# Reading an antibody interface with a bacterial response regulator

A tryptophan sits on a helix of this target, a response regulator from Xanthocytophaga, with an aspartate and a glutamate close by. The binder modelled against this site was an antibody Fv.

Target sequence: MISIPTQQILLIEDNADYRWELACCLETSLSNCQIVTLSENEQALAWLSYAPIQPDLILWSVDMMLRDNFQQIVAIRNNSVCKYVPIVGLADYCNEEWILRCYRMGVKAYVVKPHSKGECLALERIIESFQPITTRPTYV

Starting design: VH: QVQLQESGPGLVKPSETLSLTCAVSGYENLDRLRFGWIRQPPGKGLEWIGSIRGDDFPIYNPSLKSRVTISVDTSKNQFSLKLSSVTAADTAVYYCAGRKFGKRGNENWGQGTLVTVSS VL: QSVLTQPPSVSAAPGQKVTISCSGSSSNNFATDLSWYQQLPGTAPKLLIYDNDKLASGIPDRFSGSKSGTSATLGITGLQTGDEADYYCGTYSPSKTYVFGGGTKLEIK

This is the structural model for those sequences.
């Protein structure tokens, strides 16, 4: 019997305190989950290109995506190996222009950054909707 | 300016619980403060015990997780460390440290307190 | 568990420059959270450098930090006898814990 596979999530966030706290919160709350972190946009395509297994989901700070005018997302979407990895944007606040830009660039959800354990539950439910289909056990 | 001071018994018997508090003063906003406990056995290096945000979320060193509890009491401006089932290996100087979230360059440490585990 | 390796000691003369290395796991080439701490004899550690190369509040610029891949370096120029201390690197680990290096004793001869 094959063991239940670990859900792998890539978190791209340049605030070290928030990055660490969010990653720890998610790994504690989600069963069988591993969070890999990056601190710079420019690392994303390189990391995805060398990863032995693609992540099931990318959580990406929206202010970082805005800072490079979505160039790394474009690069990912043009790469035959990683172009289908879903991206969820994490933003400090709702902004209609930024939400529309994220959607147009193929971001799957725009979520306000959680800042408490209770606020993390909404994000956890979104993450669970991206569970790996090919790696989940099949029951008769 | 944030100031931190550890307090608690300097001598703890084996198998008992080590209990320390850290008093916090000189702050403007408690909501996003980050606190940590670090220890240093005599003549040895630093070991992170765990951290907590001022409002709810403890994270522990996995090697200690089964024995450690860190908590905060915002009404008293204190946070605490409890380490159960101590042995001589838990003898160390215990430090508390803290900073405001997003102020990574302004980290403050207490003076440290030696806790000896001995019969 | 520490994944950070530091030399046990380094020595240099007053007025000179010294570097102290900190080596991490090769699997995390892009970490940007490395800090350096100074611990003078009998005192608590003090933050010198955060985020690989940024000076902590009140730290003179004769202290510097750099990081390339999984290796980081603390530089101290214009060495003073008061710089004789233990120096630690520290970072968030891939396992989401905070880890310190084993420490480096700087001797001023």
């Amino acid at each position: 019997m094959i063991s239940i596979p670990t859900q792998q999530i890539l978190l791209i966030e340049d605030n070290a305190d928030y990055r660490w706290e969010l990653a720890c919160c998610l790994e504690t709350s989600l069963s069988n989950c591993q969070i890999v972190t990056l601190s710079e946009n420019e690392q994303a395509l390189a990391w995805l290109s060398y990863a032995p297994i693609q992540p099931d989901l990318i959580l990406w700070s929206v202010d970082m995506m805005l800072r490079d005018n979505f160039q790394q997302i474009v690069a990912i979407r043009n790469n035959s190996v990683c172009k289908y990895v879903p991206i969820v944007g994490l933003a400090d606040y709702c902004n209609e222009e930024w939400i529309l830009r994220c959607y147009r660039m193929g971001v799957k959800a725009y979520v306000v950054k959680p800042h408490s354990k209770g606020e993390c539950l909404a994000l956890e439910r979104i993450i669970e909707s991206f569970q790996p289909i090919t790696t989940r056990p099949t029951y008769v | 300016q944030v100031q931190l001071q550890e307090s608690g018994p300097g001598l703890v018997k084996p198998s008992e619980t080590l209990s320390l508090t850290c008093a916090v003063s000189g702050y403007e906003n408690l909501d996003r403060l980050r606190f940590g406990w670090i220890r240093q056995p005599p003549g040895k290096g630093l070991e992170w015990i765990g951290s907590i945000r001022g409002d709810d979320f403890p994270i522990y060193n996995p090697s200690l997780k089964s024995r450690v509890t860190i908590s905060v009491d915002t009404s008293k401006n204190q946070f605490s460390l409890k380490l159960s089932s101590v042995t001589a290996a838990d003898t160390a100087v215990y430090y508390c440290a803290g900073r405001k979230f997003g102020k990574r360059g302004n980290e403050n440490w207490g003076q440290g307190t030696l806790v000896t585990v001995s019969s | 568990q520490s994944v950070l390796t530091q030399p046990p000691s380094v020595s240099a003369a007053p007025g000179q420059k010294v570097t102290i290395s900190c080596s991490g796991s090769s699997s995390n080439n892009f970490a940007t959270d490395l800090s350096w701490y100074q611990q003078l004899p009998g005192t608590a550690p003090k933050l010198l450098i955060y985020d690989n190369d940024k000076l902590a509040s009140g730290i003179p610029d004769r202290f510097s930090g750099s990081k390339s891949g999984t290796s980081a370096t603390l530089g101290i120029t214009g060495l003073q006898t008061g710089d004789e201390a233990d120096y630690y690197c520290g970072t968030y680990s891939p396992s989401k814990t905070y880890v310190f290096g084993g420490g480096t004793k700087l001797e001023i001869k």

All structures and binding effects described here were computed, and none was measured in a laboratory. Numbering runs sequentially along each chain. Binder residues carry a VH or VL label, and all others, such as that tryptophan, W20, belong to the target.

## Round 1

VH R34K, VH R99V, VH F101G and VL D33Y came together. VH R34 had rested against D17 and W20, and VH F101 against D17, Y18 and E21. Salt bridges had joined VH R99 to D17 and VL D33 to R19.

In their presence, predicted binding appeared greatly diminished. No reliable pose emerged. Losing charge pairs and an aromatic ring plausibly hurt, but no single mutation could be blamed.

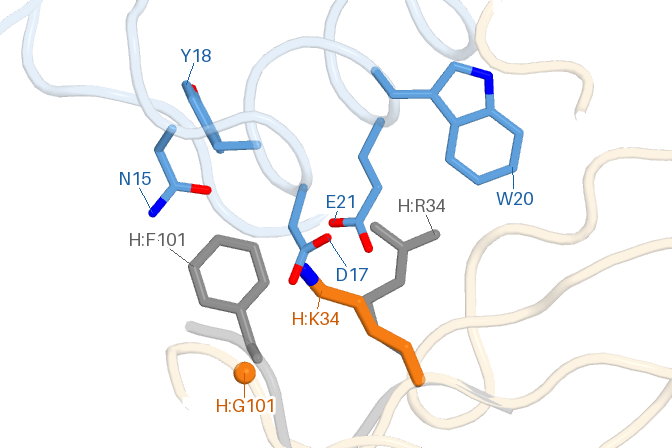
VH R34K and VH F101G laid onto the earlier pose near D17, Y18, W20 and E21, with old side chains gray, new ones orange and target residues blue. Dashes in these pictures mark polar contacts in a single prediction; the text goes by what most predictions agree on, which may be fewer bonds.

## Round 2

VL D33M alone replaced the CDR-L1 aspartate that touched A16 and paired with R19.

The short version: likely much worse binding. The variant could not be placed with confidence. Methionine is longer and uncharged, so a small acid probably suited the space beside R19 better.

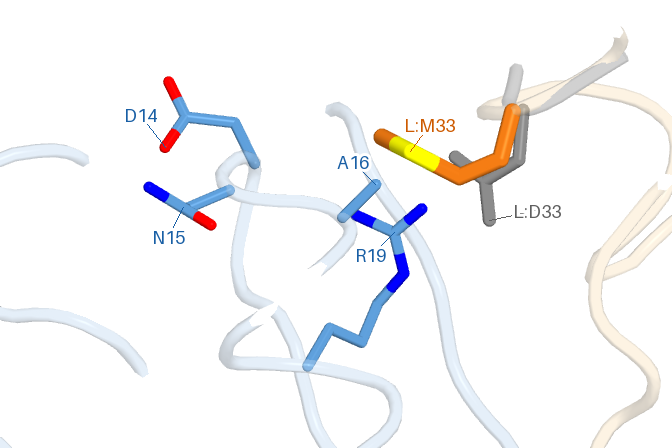
VL D33M laid onto the earlier pose near A16 and R19.

## Round 3

VL Y98H changed a CDR-L3 tyrosine that only grazed W20.

After this mutation, the binder showed a large predicted loss in affinity, with no dependable pose. So faint a contact did not explain the result; the tyrosine may have supported the binder's own structure.

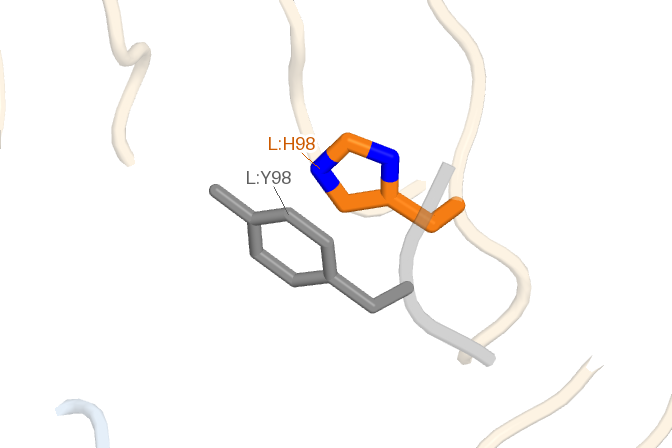
VL Y98H, with no target residue close enough to draw.

## Round 4

This round combined VH D55S, VH G102R, VL F30S and VL D33Y. VH D55 had brushed H115, the VH G102 backbone had hydrogen-bonded to D17, and VL D33 had paired with R19. VL F30 had no lasting contact.

With these mutations, modelled binding appeared sharply diminished, and the pose was unresolved. Losing VL D33 may have sufficed, given round 2, though the others could have contributed.

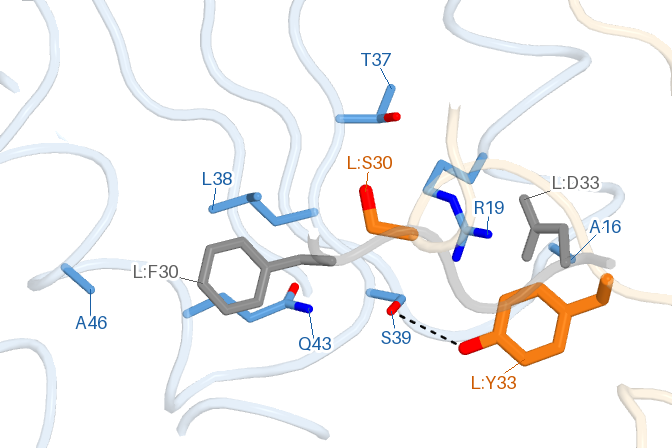
VL D33Y and VL F30S near A16, R19, S39 and Q43.

## Round 5

VH D55G removed a CDR-H2 side chain that lay at the edge of H115.

In short: likely worse binding. The glycine made no steady contact and the pose shifted. VH R34 left D17, while hydrogen bonds from VH R53 to the H115 backbone and from VL Y92 to D17 disappeared. The aspartate perhaps helped hold its loop in shape.

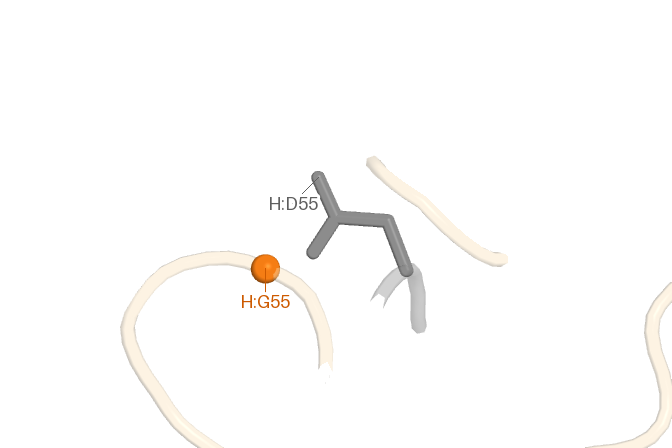
VH D55G with the old binder laid onto the new pose, and no target residue close enough to draw.

## Round 6

VH D31N was paired with VL T97S. The aspartate had no regular target contact, and the threonine just reached W20.

Afterwards, the binder showed a predicted gain in affinity, and both mutations were carried forward. Their own contacts were unchanged, but VH F57 now met S116 and C120. Any benefit was probably indirect and could not be assigned to either one.

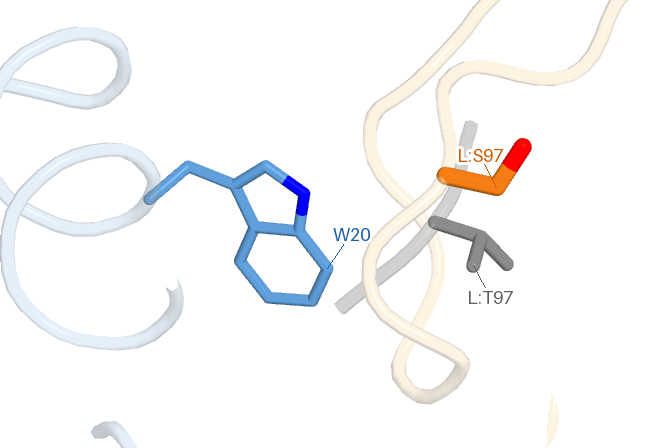
VL T97S beside W20.

## Round 7

VH I59F changed a CDR-H2 isoleucine that by now lay against E21 and C24.

In its presence, predicted binding appeared enhanced, making this the best design so far. Phenylalanine kept both contacts and added W20, so the larger ring probably filled the space beside the tryptophan better. Elsewhere, VL T32 gained a hydrogen bond to R19, while some contacts with D17, H115 and S116 were lost.

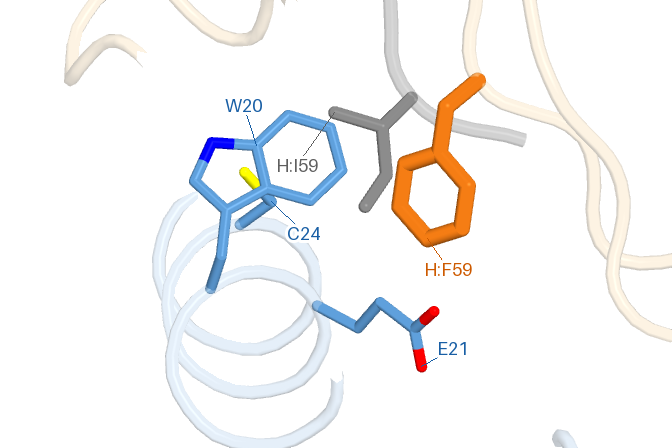
VH I59F near W20, E21 and C24.

## Round 8

VH N31S revisited a CDR-H1 position with no persistent target contact.

The short version: likely no change in binding. Serine also stayed clear of the target, suggesting that either small polar residue would do. Asparagine was retained.

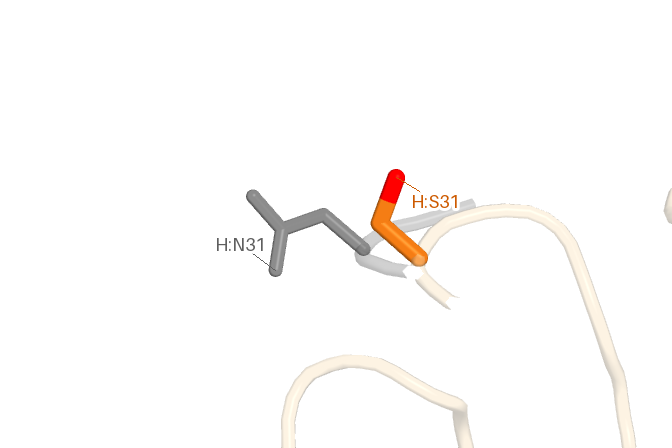
VH N31S, with no target residue close enough to draw.

## Round 9

The mutations were VH D55E, VH G102S, VL Y92F and VL S97T. VL Y92 had touched A16, D17 and W20 and hydrogen-bonded to D17. The rest made glancing contacts: VH D55 with H115 and S116, VH G102 with N15, and VL S97 with W20.

After these mutations, computed affinity fell below that of the best design so far. VL F92 kept the packing but had no hydroxyl to offer D17, and neither new VH residue held a contact. The missing hydrogen bond was one plausible cause among several.

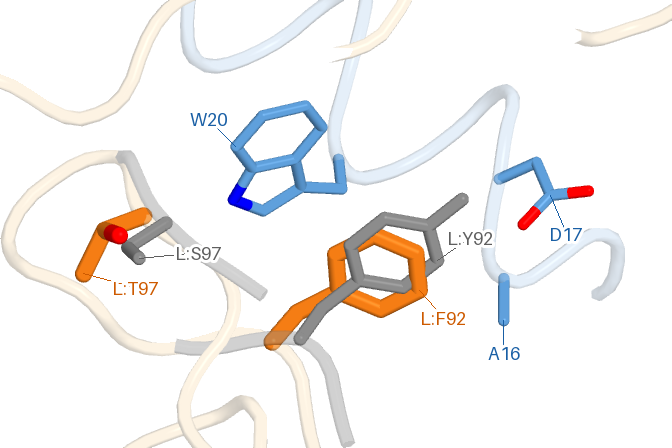
VL Y92F and VL S97T near A16, D17 and W20.

## Round 10

VH F57M, VH R99K, VH F101Y and VL F30E were tried together. VH F57 had touched C25, VH R99 had paired with D17, and VH F101 had lain against N15, Y18 and H115. VL F30 had no steady contact.

With these in place, predicted binding appeared enhanced, and all were carried forward. VH Y101 stayed against Y18 and H115 and added hydrogen bonds to D92 and K113. VH M57 touched C25 and S116, VH K99 preserved the salt bridge, and VL E30 skimmed Q43. The new hydroxyl offered an attractive explanation, but it was never tested alone.

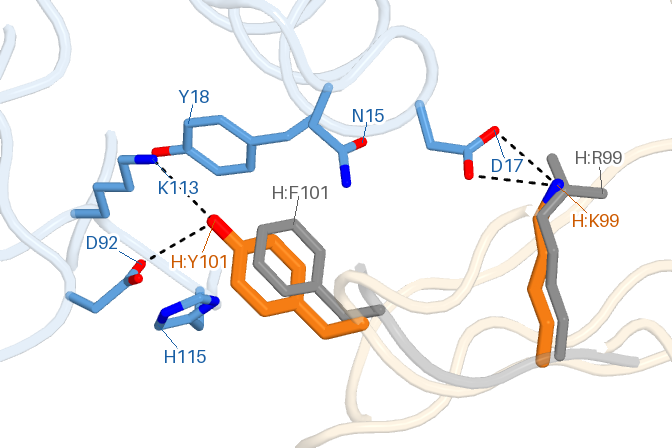
VH F101Y and VH R99K near D17, Y18, D92, K113 and H115.

## Round 11

This round introduced VH R34N, VH R53M, VH F59Y and VL Y92F. Both arginines had formed salt bridges with E21, and VH R53 had also hydrogen-bonded to H115. VH F59 had touched W20, E21 and C24, while VL Y92 had bonded to D17.

In short: likely far worse binding. The pose moved, VH Y59 lost W20, and VL F92 lost D17. VH N34 hydrogen-bonded to E21 and VH M53 lay against it. Although VH K99 now paired with E21, removing both arginines from this acidic patch was probably costly.

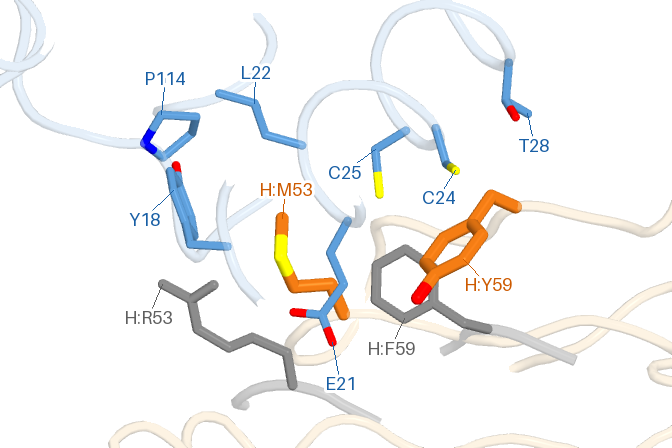
VH R53M and VH F59Y near Y18, E21, L22, C24 and C25.

## Round 12

VH L30S, VH K103D, VL A31I and VL K96Y came together. Only VL K96 had consistently engaged the target, touching C24 and forming a salt bridge with E27.

After these mutations, predicted affinity was about level with the best design so far, which stayed in place. VL Y96 still touched C24 and hydrogen-bonded to E27, while the others remained out of contact. A neutral donor apparently could serve here.

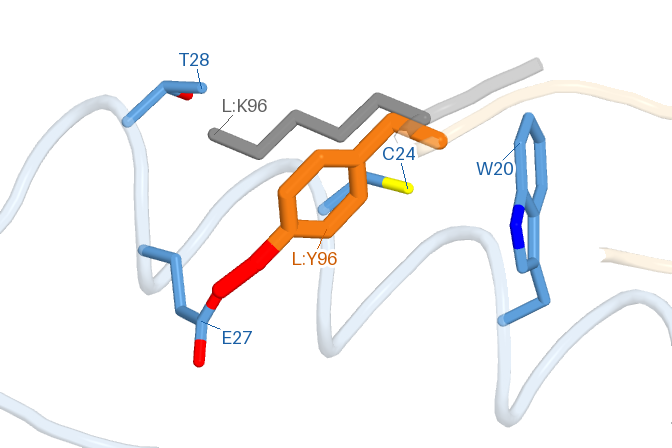
VL K96Y near W20, C24, E27 and T28.

## Round 13

VH D56H accompanied VL Y92K. The aspartate had rested against S116 and K117; the tyrosine had touched W20 and hydrogen-bonded to D17.

In their presence, modelled binding appeared greatly diminished, and no trustworthy pose was found. Losing the ring beside W20, the acid near K117, or both might have been responsible.

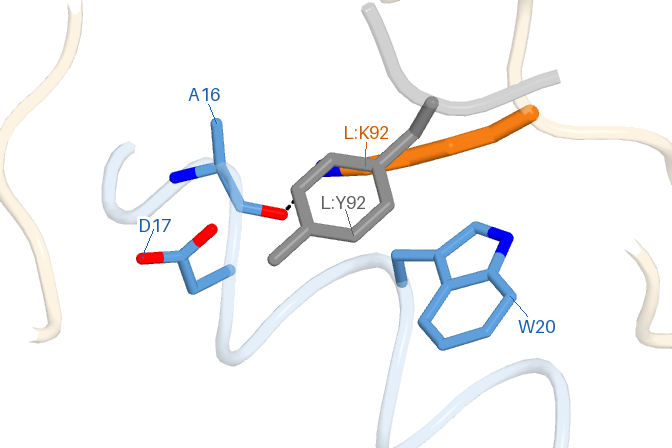
VL Y92K near A16, D17 and W20.

## Round 14

VH R104I was combined with VL S97R. The arginine had lain along N15, A16 and D17, forming a salt bridge with D17. The serine had only brushed W20.

The short version: likely much worse binding. VH I104 lost hold of the target, VL R97 merely grazed W20, and VH Y101 lost its bond to D92. The broken charge pair was the likeliest cause, though it was not isolated.

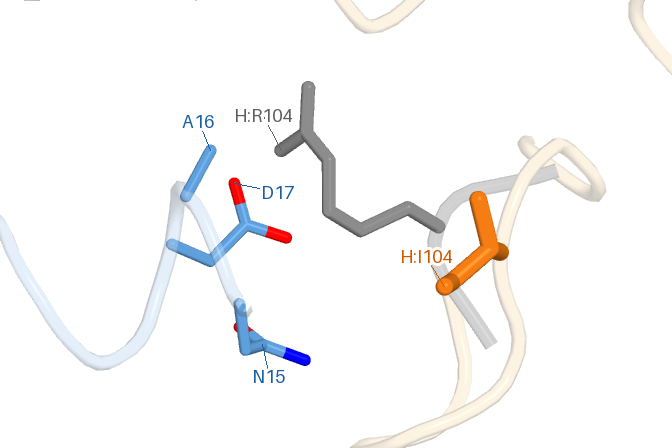
VH R104I near N15, A16 and D17.

## Round 15

The mutations were VH M57F, VH Y101D, VH G102R and VL Y92E. VH M57 had touched C25 and S116, and VH G102 had skimmed N15. VH Y101 had hydrogen-bonded to D92 and K113, and VL Y92 to D17.

Afterwards, the binder showed a large predicted loss in affinity and had no credible pose. Replacing both rings with acids probably removed packing and brought repulsion from D17 and D92.

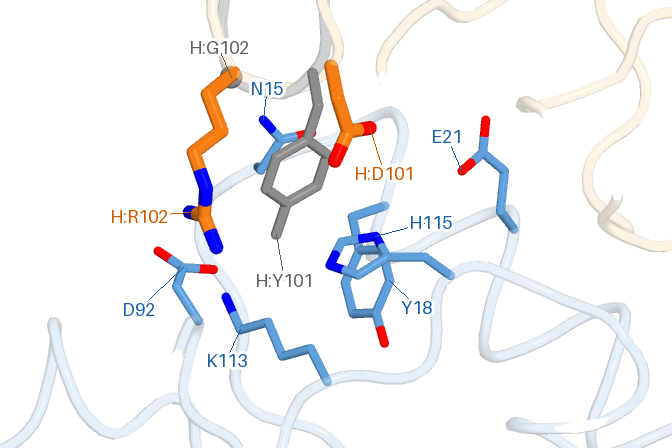
VH Y101D and VH G102R laid onto the earlier pose near N15, Y18, D92, K113 and H115.

## What this target wants

The best design overall came from round 10, and its predicted binding was far better than the start's. It carried VH D31N, VH F57M, VH I59F, VH R99K, VH F101Y, VL F30E and VL T97S.

Final design: VH: QVQLQESGPGLVKPSETLSLTCAVSGYENLNRLRFGWIRQPPGKGLEWIGSIRGDDMPFYNPSLKSRVTISVDTSKNQFSLKLSSVTAADTAVYYCAGKKYGKRGNENWGQGTLVTVSS VL: QSVLTQPPSVSAAPGQKVTISCSGSSSNNEATDLSWYQQLPGTAPKLLIYDNDKLASGIPDRFSGSKSGTSATLGITGLQTGDEADYYCGTYSPSKSYVFGGGTKLEIK

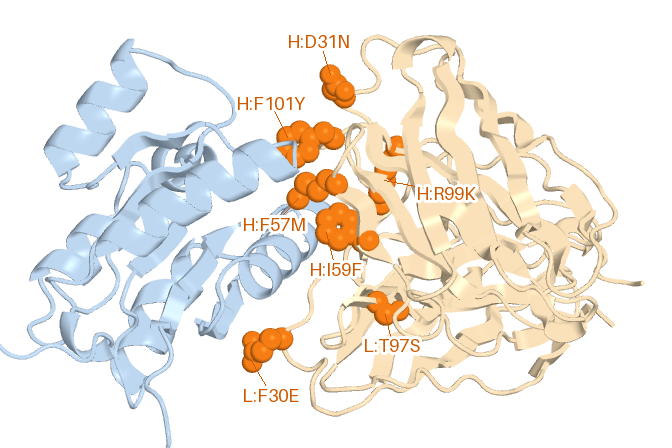
The final complex, with the target pale blue, the binder pale orange and side chains that differ from the start as orange spheres.

The predictions favored positive side chains facing the helix's acids: VH K99 and VH R104 at D17, and VH R34 and VH R53 at E21. Around W20 they favored the aromatic rings of VH W48, VH F59 and VL Y92. The tyrosines VL Y92 and VH Y101 combined packing with hydrogen bonds, the former to D17 and the latter to D92 and K113. At E27, either lysine or tyrosine at VL 96 appeared acceptable.

They argued against stripping those positive charges or putting charged residues in place of those tyrosines, although this evidence came from combined mutations. Single mutations supported keeping VL D33, even though its salt bridge to R19 was absent from the final model. They also supported keeping VH D55 and VL Y98, so a faint contact did not make a position free to change.